The target is a translation elongation factor EFG/EF2 domain-containing protein from Streptomyces.

Target sequence: MTTEPRTFPPRTLSAVKAVYARQAGCPSSFALAVADFEPRAEGVRFGTADTCTVPGWPDARVTELQEAFGSGVREELEEFATLNPGTTVAVAVVLRSIKVHEVDSHPRAFRQVGRQAVQNALAAAYGPPSTPWPRLS

Starting nanobody, numbered sequentially along the chain: EVQLLESGGGLVQPGGSLRLSCAASGRFNKDDIMAWFRQAPGKERELVSEIYPGDFTDYADSVKGRFTISRDNSKNTLYLQMNSLKPEDTAVYYCNAERLKNGRFIYYWGQGTLVTVSS

Folding the sequences together gives this model.
Amino acid sequence: MTTEPRTFPPRTLSAVKAVYARQAGCPSSFALAVADFEPRAEGVRFGTADTCTVPGWPDARVTELQEAFGSGVREELEEFATLNPGTTVAVAVVLRSIKVHEVDSHPRAFRQVGRQAVQNALAAAYGPPSTPWPRLS
Amino acid sequence: EVQLLESGGGLVQPGGSLRLSCAASGRFNKDDIMAWFRQAPGKERELVSEIYPGDFTDYADSVKGRFTISRDNSKNTLYLQMNSLKPEDTAVYYCNAERLKNGRFIYYWGQGTLVTVSS
């Protein structure tokens, strides 16, 4: 039986949407992101579409959230690669858009939604994770 | 599969109030995104309001301060309280739900309820 090396993503995964929203706790957190996951020959690249803007927010604040998103994506992809050594991660991740709430959208929330975006992309590519029972929150 | 049914539409005078309801045949998931859209005659369907997990809400600028979205998960019902109604609010109002399944959001739509604001 011949097994080809698996590569994530196996195909372009367009417009992967993720939401991280927690009202209870301190602080409350809200983040929403839409990103593309495009195959490449090797390595992980992050980019941001020109349309990834937040009207009325300072550019530096938006950039900080975009960078936090990228950190979360990298963390989750690294964890996936460690747990799945038969799969090569070779992806360009392009952040298309984000949604924010004034005081609830902070770098920690965007790092978390970056992790969620990878989880959603993996589920879109390969189906739900092999877990007998869903975790209760 | 979720089926959505709107109610509460009708004819109302400018400055009046109406409350729309959207009943679901299945149970709401706490992670669902719910929304109200509207479509006026000859216009594109537009977003009116959204409610996210954790009950974070957003409103179109044209309705902010006048409309309130809410949901009651125990009753599987989404609401839109519409105050200070204007003729420009005349439209068919649609309930929408988005549910994450296998990494993708699946969209469910109601059939709509007509709101007419006229003197």
């Amino acid at each position: 039986m011949t097994t080809e090396p698996r590569t994530f993503p196996p195909r372009t995964l367009s417009a992967v949407k993720a939401v991280y929203a927690r009202q209870a706790g301190c602080p409350s957190s809200f983040a929403l992101a839409v990103a593309d996951f495009e195959p490449r020959a090797e390595g992980v690249r992050f980019g941001t579409a020109d349309t990834c803007t937040v009207p009325g927010w300072p550019d530096a604040r938006v950039t900080e959230l975009q960078e936090a998103f990228g950190s979360g994506v990298r963390e989750e992809l690294e964890e996936f690669a460690t747990l799945n050594p038969g799969t090569t991660v070779a992806v360009a991740v392009v952040l298309r858009s984000i949604k924010v709430h004034e005081v609830d959208s902070h770098p920690r929330a965007f790092r978390q939604v970056g992790r969620q975006a990878v989880q959603n992309a993996l589920a879109a590519a390969y189906g739900p994770p092999s877990t007998p029972w869903p975790r209760l929150s | 599969e979720v089926q959505l049914l709107e109610s509460g539409g009708g004819l109302v005078q400018p400055g009046g109030s109406l409350r729309l309801s959207c009943a679901a045949s299945g149970r709401f998931n706490k992670d669902d995104i719910m929304a109200w859209f509207r479509q006026a005659p000859g216009k594109e369907r537009e977003l009116v309001s959204e409610i996210y997990p954790g009950d974070f809400t957003d409103y179109a600028d044209s309705v902010k301060g006048r409309f309130t979205i809410s949901r009651d998960n125990s009753k599987n019902t989404l609401y839109l309280q519409m105050n200070s109604l204007k003729p420009e609010d005349t439209a068919v109002y649609y309930c929408n739900a988005e549910r994450l399944k296998n990494g993708r959001f699946i969209y469910y739509w109601g059939q709509g309820t007509l709101v007419t604001v006229s003197s």

All structures and binding outcomes here come from computation rather than measurement.

For binding to the target, is the E98N variant predicted to be an upgrade or a downgrade? A steep downgrade. The binder's Glu98, in CDR3, forms a salt bridge with the target's Lys17. Asparagine is shorter and uncharged, and the variant finds no reliable docking position, which suggests that the charge pairing anchors this loop. The starting design remains the incumbent.

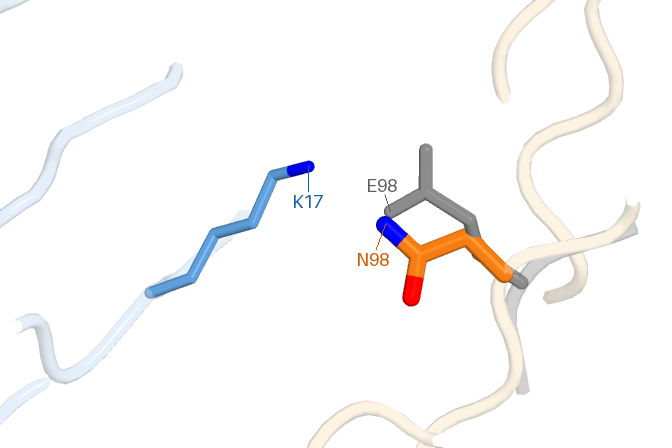
E98N beside the target's Lys17, with the old side chain in gray, the new one in orange and the target in blue. Throughout, dashed lines are the polar contacts of just the one model drawn; only those that persist from model to model count as bonds in the text.

Is the D58P variant's modelled binding stronger or weaker? Much weaker. In CDR2, the binder's Asp58 rests against the target's Lys99, forms a salt bridge with it and hydrogen-bonds to the target's His101. With proline, no convincing complex emerges. Losing those polar contacts could be responsible, as could proline's constraint on the backbone.

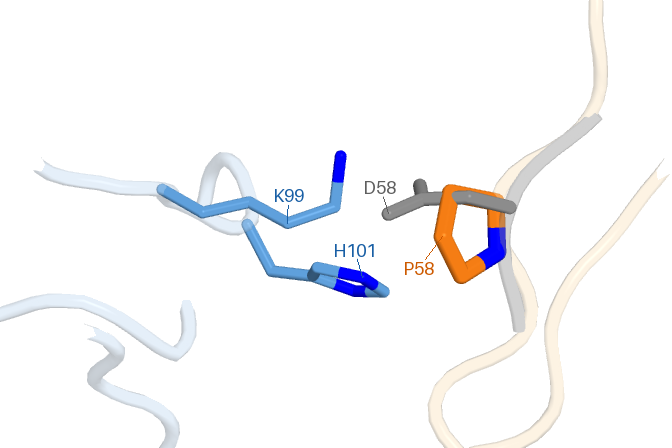
D58P laid onto the earlier design's pose, near the target's Lys99 and His101.

Would Y52F with F56Y hurt how this binder sticks to the target? No, the pair is predicted to help. In CDR2, Phe52 sits against the target's Phe30, Leu32 and Lys99 just as tyrosine does. Tyr56 keeps phenylalanine's contacts with the target's Ala21, Gln23, Ser29, Phe30, His101 and Asp104, gives up Arg22, and adds hydrogen bonds to Asp104 and the Ser29 backbone. The new hydroxyl is a plausible source of the gain, though this trial cannot separate the replacements. Both enter the incumbent.

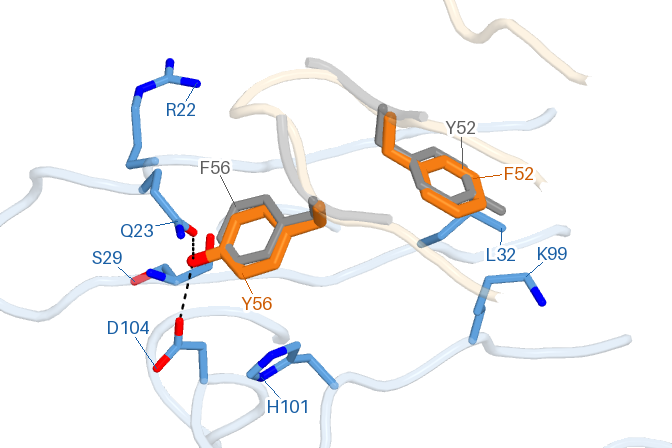
Y52F and F56Y among target residues including Ser29, Leu32, Lys99 and Asp104.

G103Y: keep or toss, binding-wise? Toss; predicted binding worsens sharply. The binder's Gly103, in CDR3, only grazes the target's helical residues Asn120, Ala123 and Ala124, yet tyrosine here leaves the docking uncertain. The loop may need glycine's small size or its freedom to turn tightly.

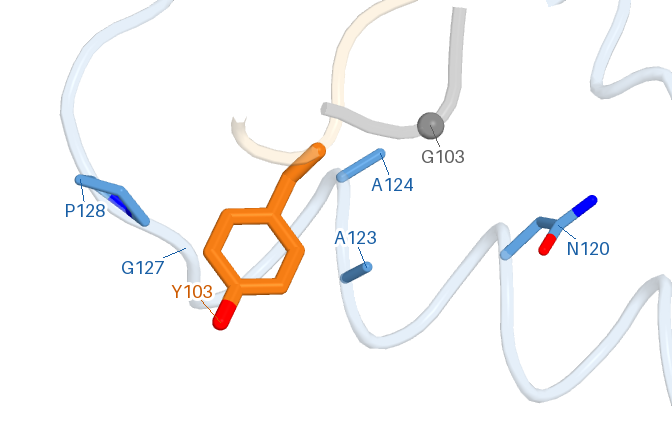
G103Y near the target's Asn120, Ala123 and Ala124.

Do L100H, N102Y and G103Y together make a predicted upgrade or downgrade? A large downgrade. In the incumbent's CDR3, Leu100 leans on the target's Asn120, while Asn102 and Gly103 lightly brush the same helix. With rings at all three positions, the binder has no dependable placement. G103Y does comparable harm alone, so this trial says little about the other two replacements.

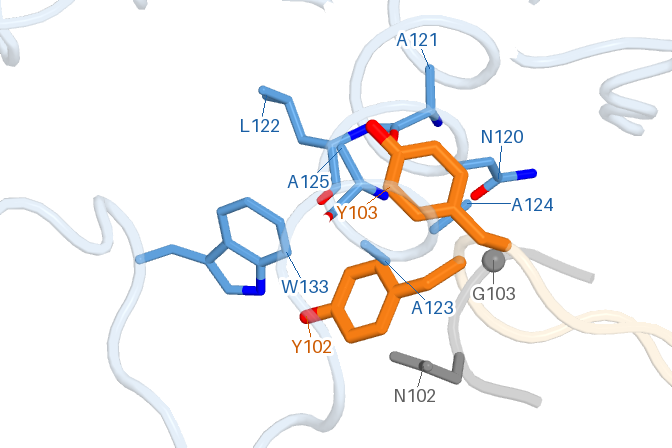
G103Y and N102Y laid onto the earlier design's pose, beside the target's Asn120 through Ala125.

With Y56F, G103T and F105V, is computed binding stronger or weaker? Far weaker, with no trustworthy arrangement of the complex. The binder loses the hydrogen-bonding hydroxyl of Tyr56, the flexibility of Gly103 and the CDR3 ring, Phe105, that lies against the target's Lys17. The starting design docks with Phe56, so suspicion falls more on the CDR3 replacements, but neither is isolated.

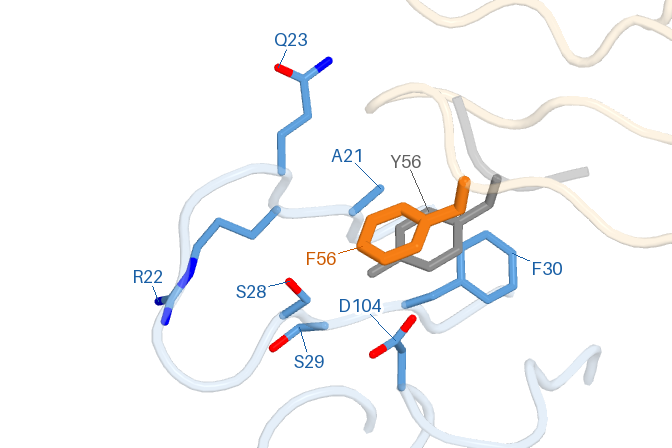
Y56F near the target's Ala21, Ser29, Phe30 and Asp104.

Would I33S with L100F hurt the binder's hold on the target? Yes, they are predicted to hurt badly, and the model cannot settle on a binding position. The binder's Ile33, in CDR1, makes only glancing contact with the target's Lys17 and Val19, while Leu100 rests on the target's Asn120. Serine may remove support for the neighboring loops, or phenylalanine may fit poorly against the helix; the trial cannot tell which.

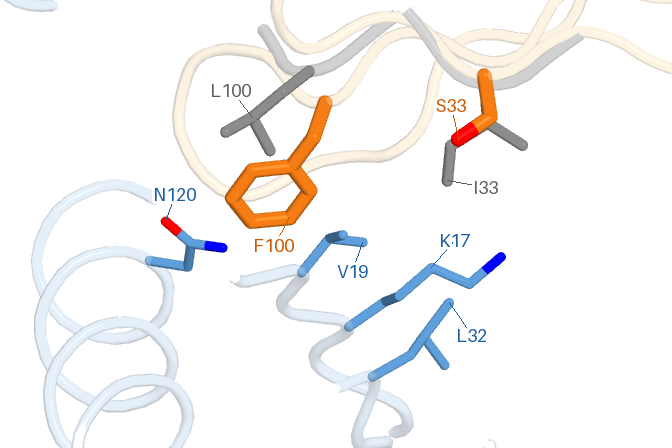
I33S and L100F laid onto the earlier design's pose, with the target's Lys17, Val19, Leu32 and Asn120.

Y56Q, L100N and N102W: keep or toss? Toss; expected binding drops steeply. The replacements remove the binder's broadly contacting Tyr56 ring, put a polar group where Leu100 meets the target's Asn120, and add bulk where Asn102 skims the target's Ala123, Ala124 and Pro128. No credible complex results, and any of these could contribute.

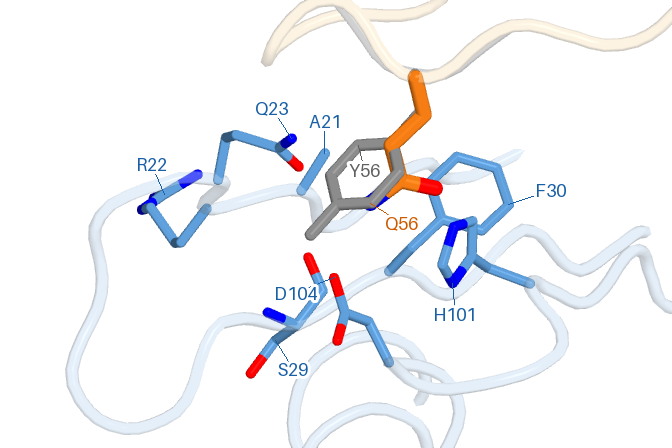
Y56Q laid onto the earlier design's pose, near the target's Ala21, Phe30, His101 and Asp104.

Is the R104I variant a predicted upgrade or downgrade? Neither; a sideways move. In CDR3, the binder's Arg104 hydrogen-bonds to the backbone of the target's Ser14 and Ala15, whereas isoleucine merely brushes the target's Ala124. Those bonds appear dispensable, perhaps because water can satisfy the same groups. The incumbent keeps arginine.

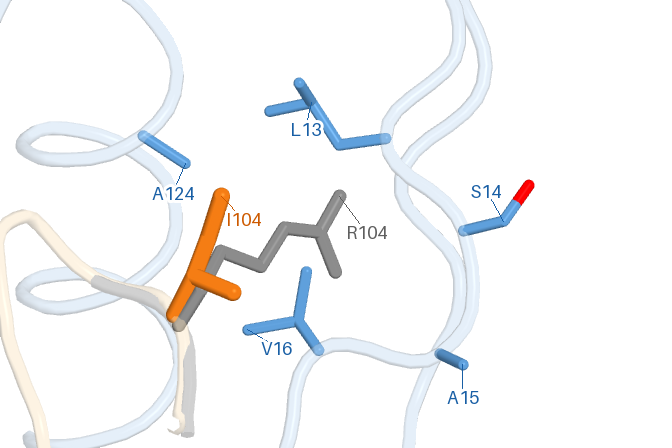
R104I near the target's Ser14, Ala15 and Ala124.

Pick the right word for the F105W variant's modelled binding: stronger or weaker? Stronger. The binder's Phe105 lies against the target's Lys17. Tryptophan preserves that contact, reaches the target's Val19 and hydrogen-bonds to the Lys17 backbone. Its larger ring system and NH donor seem well suited to a strand offering both nonpolar surface and an available backbone partner. Trp105 joins the incumbent.

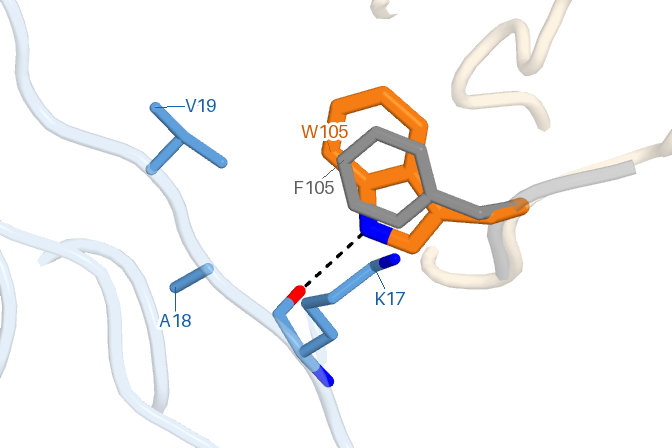
F105W beside the target's Lys17, Ala18 and Val19.

Would N29S hurt how this binder sticks? No, the prediction shows no real effect. Position 29 of the binder, in CDR1, makes no lasting contact with the target as either asparagine or serine, so there is little to gain or lose. The incumbent is unchanged.

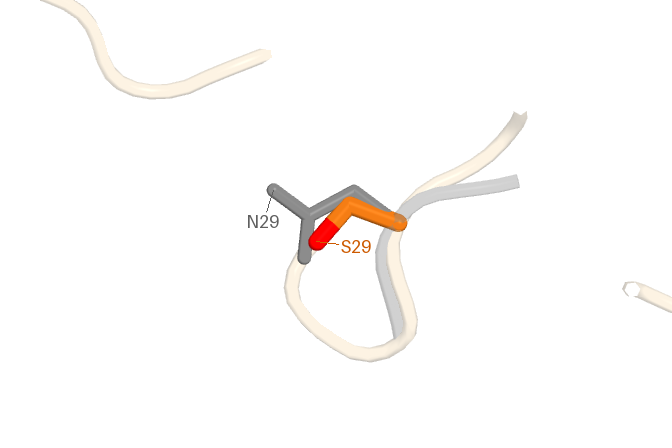
N29S, with no target residue close enough to be drawn.

W105E: keep or toss, binding-wise? Toss; computed binding is much worse. Glutamate only grazes the target's Ala15 and Lys17, giving up tryptophan's backbone hydrogen bond and its close fit over Lys17 and Val19. The binder's Leu100 also loses contact with the target's Asn120. Despite the nearby lysine, no salt bridge forms, so this position apparently needs a broad ring more than an opposite charge.

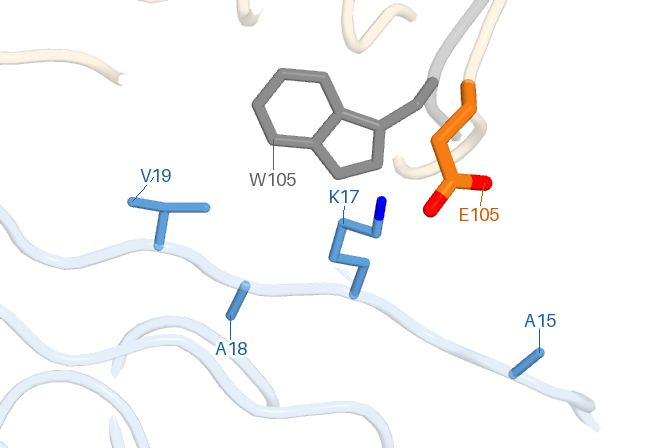
W105E near the target's Ala15, Lys17 and Val19.

Do N29S, R99K and Y107H together amount to an upgrade or a downgrade in predicted binding? An upgrade. Binder positions 29 and 99 make no persistent target contact before or after, and His107 in CDR3 loses tyrosine's faint touch on the target's Lys17. Elsewhere, the backbone of the binder's Gly54 gains a hydrogen bond to the target's Gln23. The replaced residues' own contacts do not explain the gain, which may be indirect. N29S alone makes little difference, and the other two are not tested separately. All three pass into the incumbent.

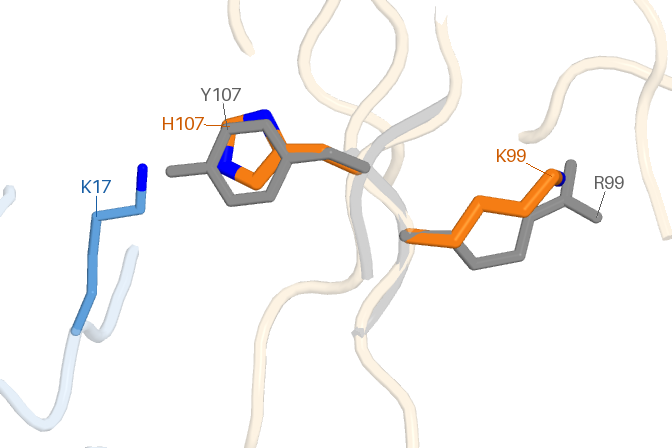
R99K and Y107H, with the target's Lys17.

With I33V, F52E and G103A, is expected binding stronger or weaker? Much weaker; no well-defined complex is found. Glutamate puts a charge where the binder's Phe52 meets the target's Phe30, Leu32 and Lys99, probably a poor match for that largely nonpolar surface despite the lysine. But the lightly contacting Ile33 and Gly103 change too, so the cause stays open.

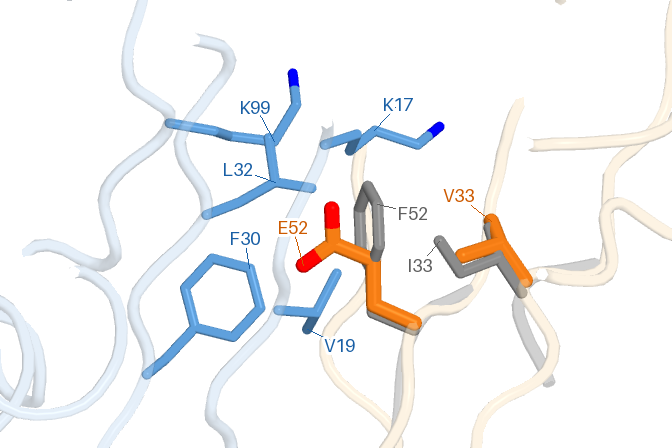
F52E and I33V laid onto the earlier design's pose, near the target's Val19, Phe30, Leu32 and Lys99.

Would G103F hurt the binder's grip on the target? Yes, it is predicted to hurt severely. Where glycine only skims the helix, phenylalanine settles against the target's Ala123 and Pro129. Its neighbors in the binder, however, let go of the target: Leu100 leaves Asn120, Asn102 loses a backbone-to-backbone hydrogen bond with Ala124, and Arg104 loses its bond to the Ser14 backbone. The ring seems to displace the loop, which could also explain the result with tyrosine here.

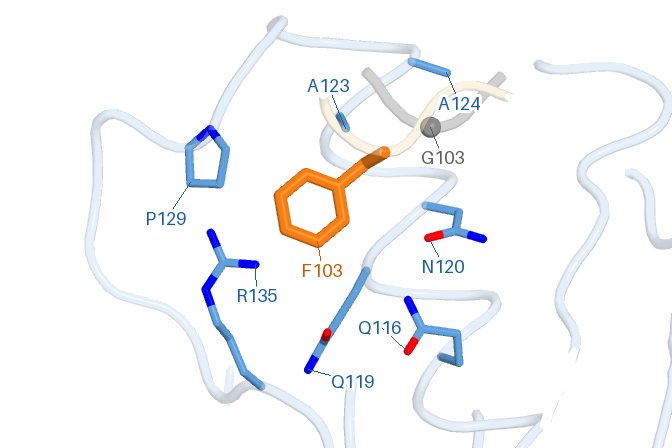
G103F near the target's Asn120, Ala123, Ala124 and Pro129.

Y56I: keep or toss? Toss; modelled binding worsens. Isoleucine retains tyrosine's contacts with the target's Ala21 and Phe30 but no longer reaches His101 or hydrogen-bonds to Asp104. The binder's Pro53 also comes off the target's Val19, and Gly54 loses its bond to the target's Gln23. Nonpolar bulk alone seems insufficient, and the longer ring may help seat all of CDR2.

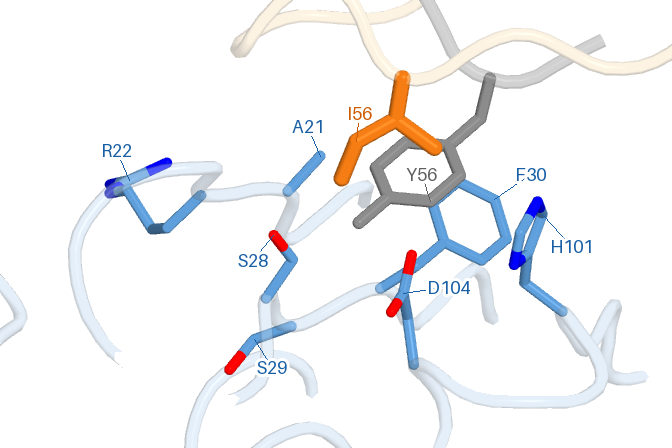
Y56I near the target's Ala21, Phe30, His101 and Asp104.

The best design overall carries N29S, Y52F, F56Y, R99K, F105W and Y107H. It is predicted to bind far better than the starting nanobody, with a confidently modelled interface.

Its sequence is: EVQLLESGGGLVQPGGSLRLSCAASGRFSKDDIMAWFRQAPGKERELVSEIFPGDYTDYADSVKGRFTISRDNSKNTLYLQMNSLKPEDTAVYYCNAEKLKNGRWIHYWGQGTLVTVSS

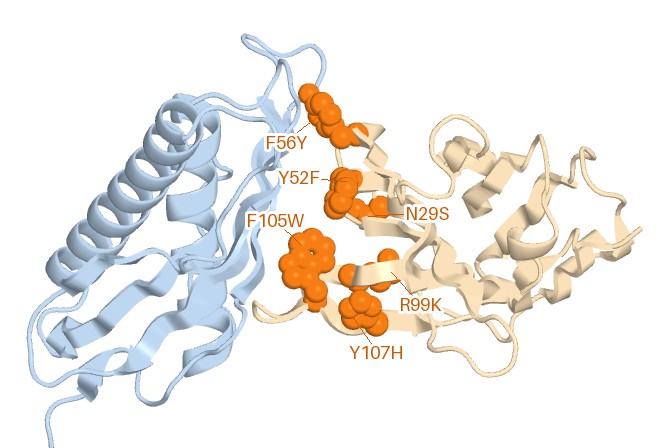
The whole final complex, with the target in pale blue, the binder in pale orange and side chains that differ from the start as orange spheres.

The predictions favor a binder that pairs acidic side chains with the target's lysines and lays aromatic rings across its strands. In CDR2, that means a ring at 52 against the target's Phe30 and Leu32, tyrosine at 56 spanning the target's Ala21, Phe30, His101 and Asp104, and Asp58 paired with the target's Lys99. In CDR3, they favor Glu98 paired with the target's Lys17, and tryptophan at 105 covering Lys17 and Val19 while bonding to the strand's backbone.

Beside the target's helix, the predictions favor keeping the binder's Gly103 and, less certainly, Leu100, which is only ever replaced along with other residues. Binder positions 29 and 104 tolerate the replacements tried. The changes to avoid are removing either acidic anchor, putting a bulky ring at 103, and trading the ring at 56 for isoleucine or the one at 105 for glutamate.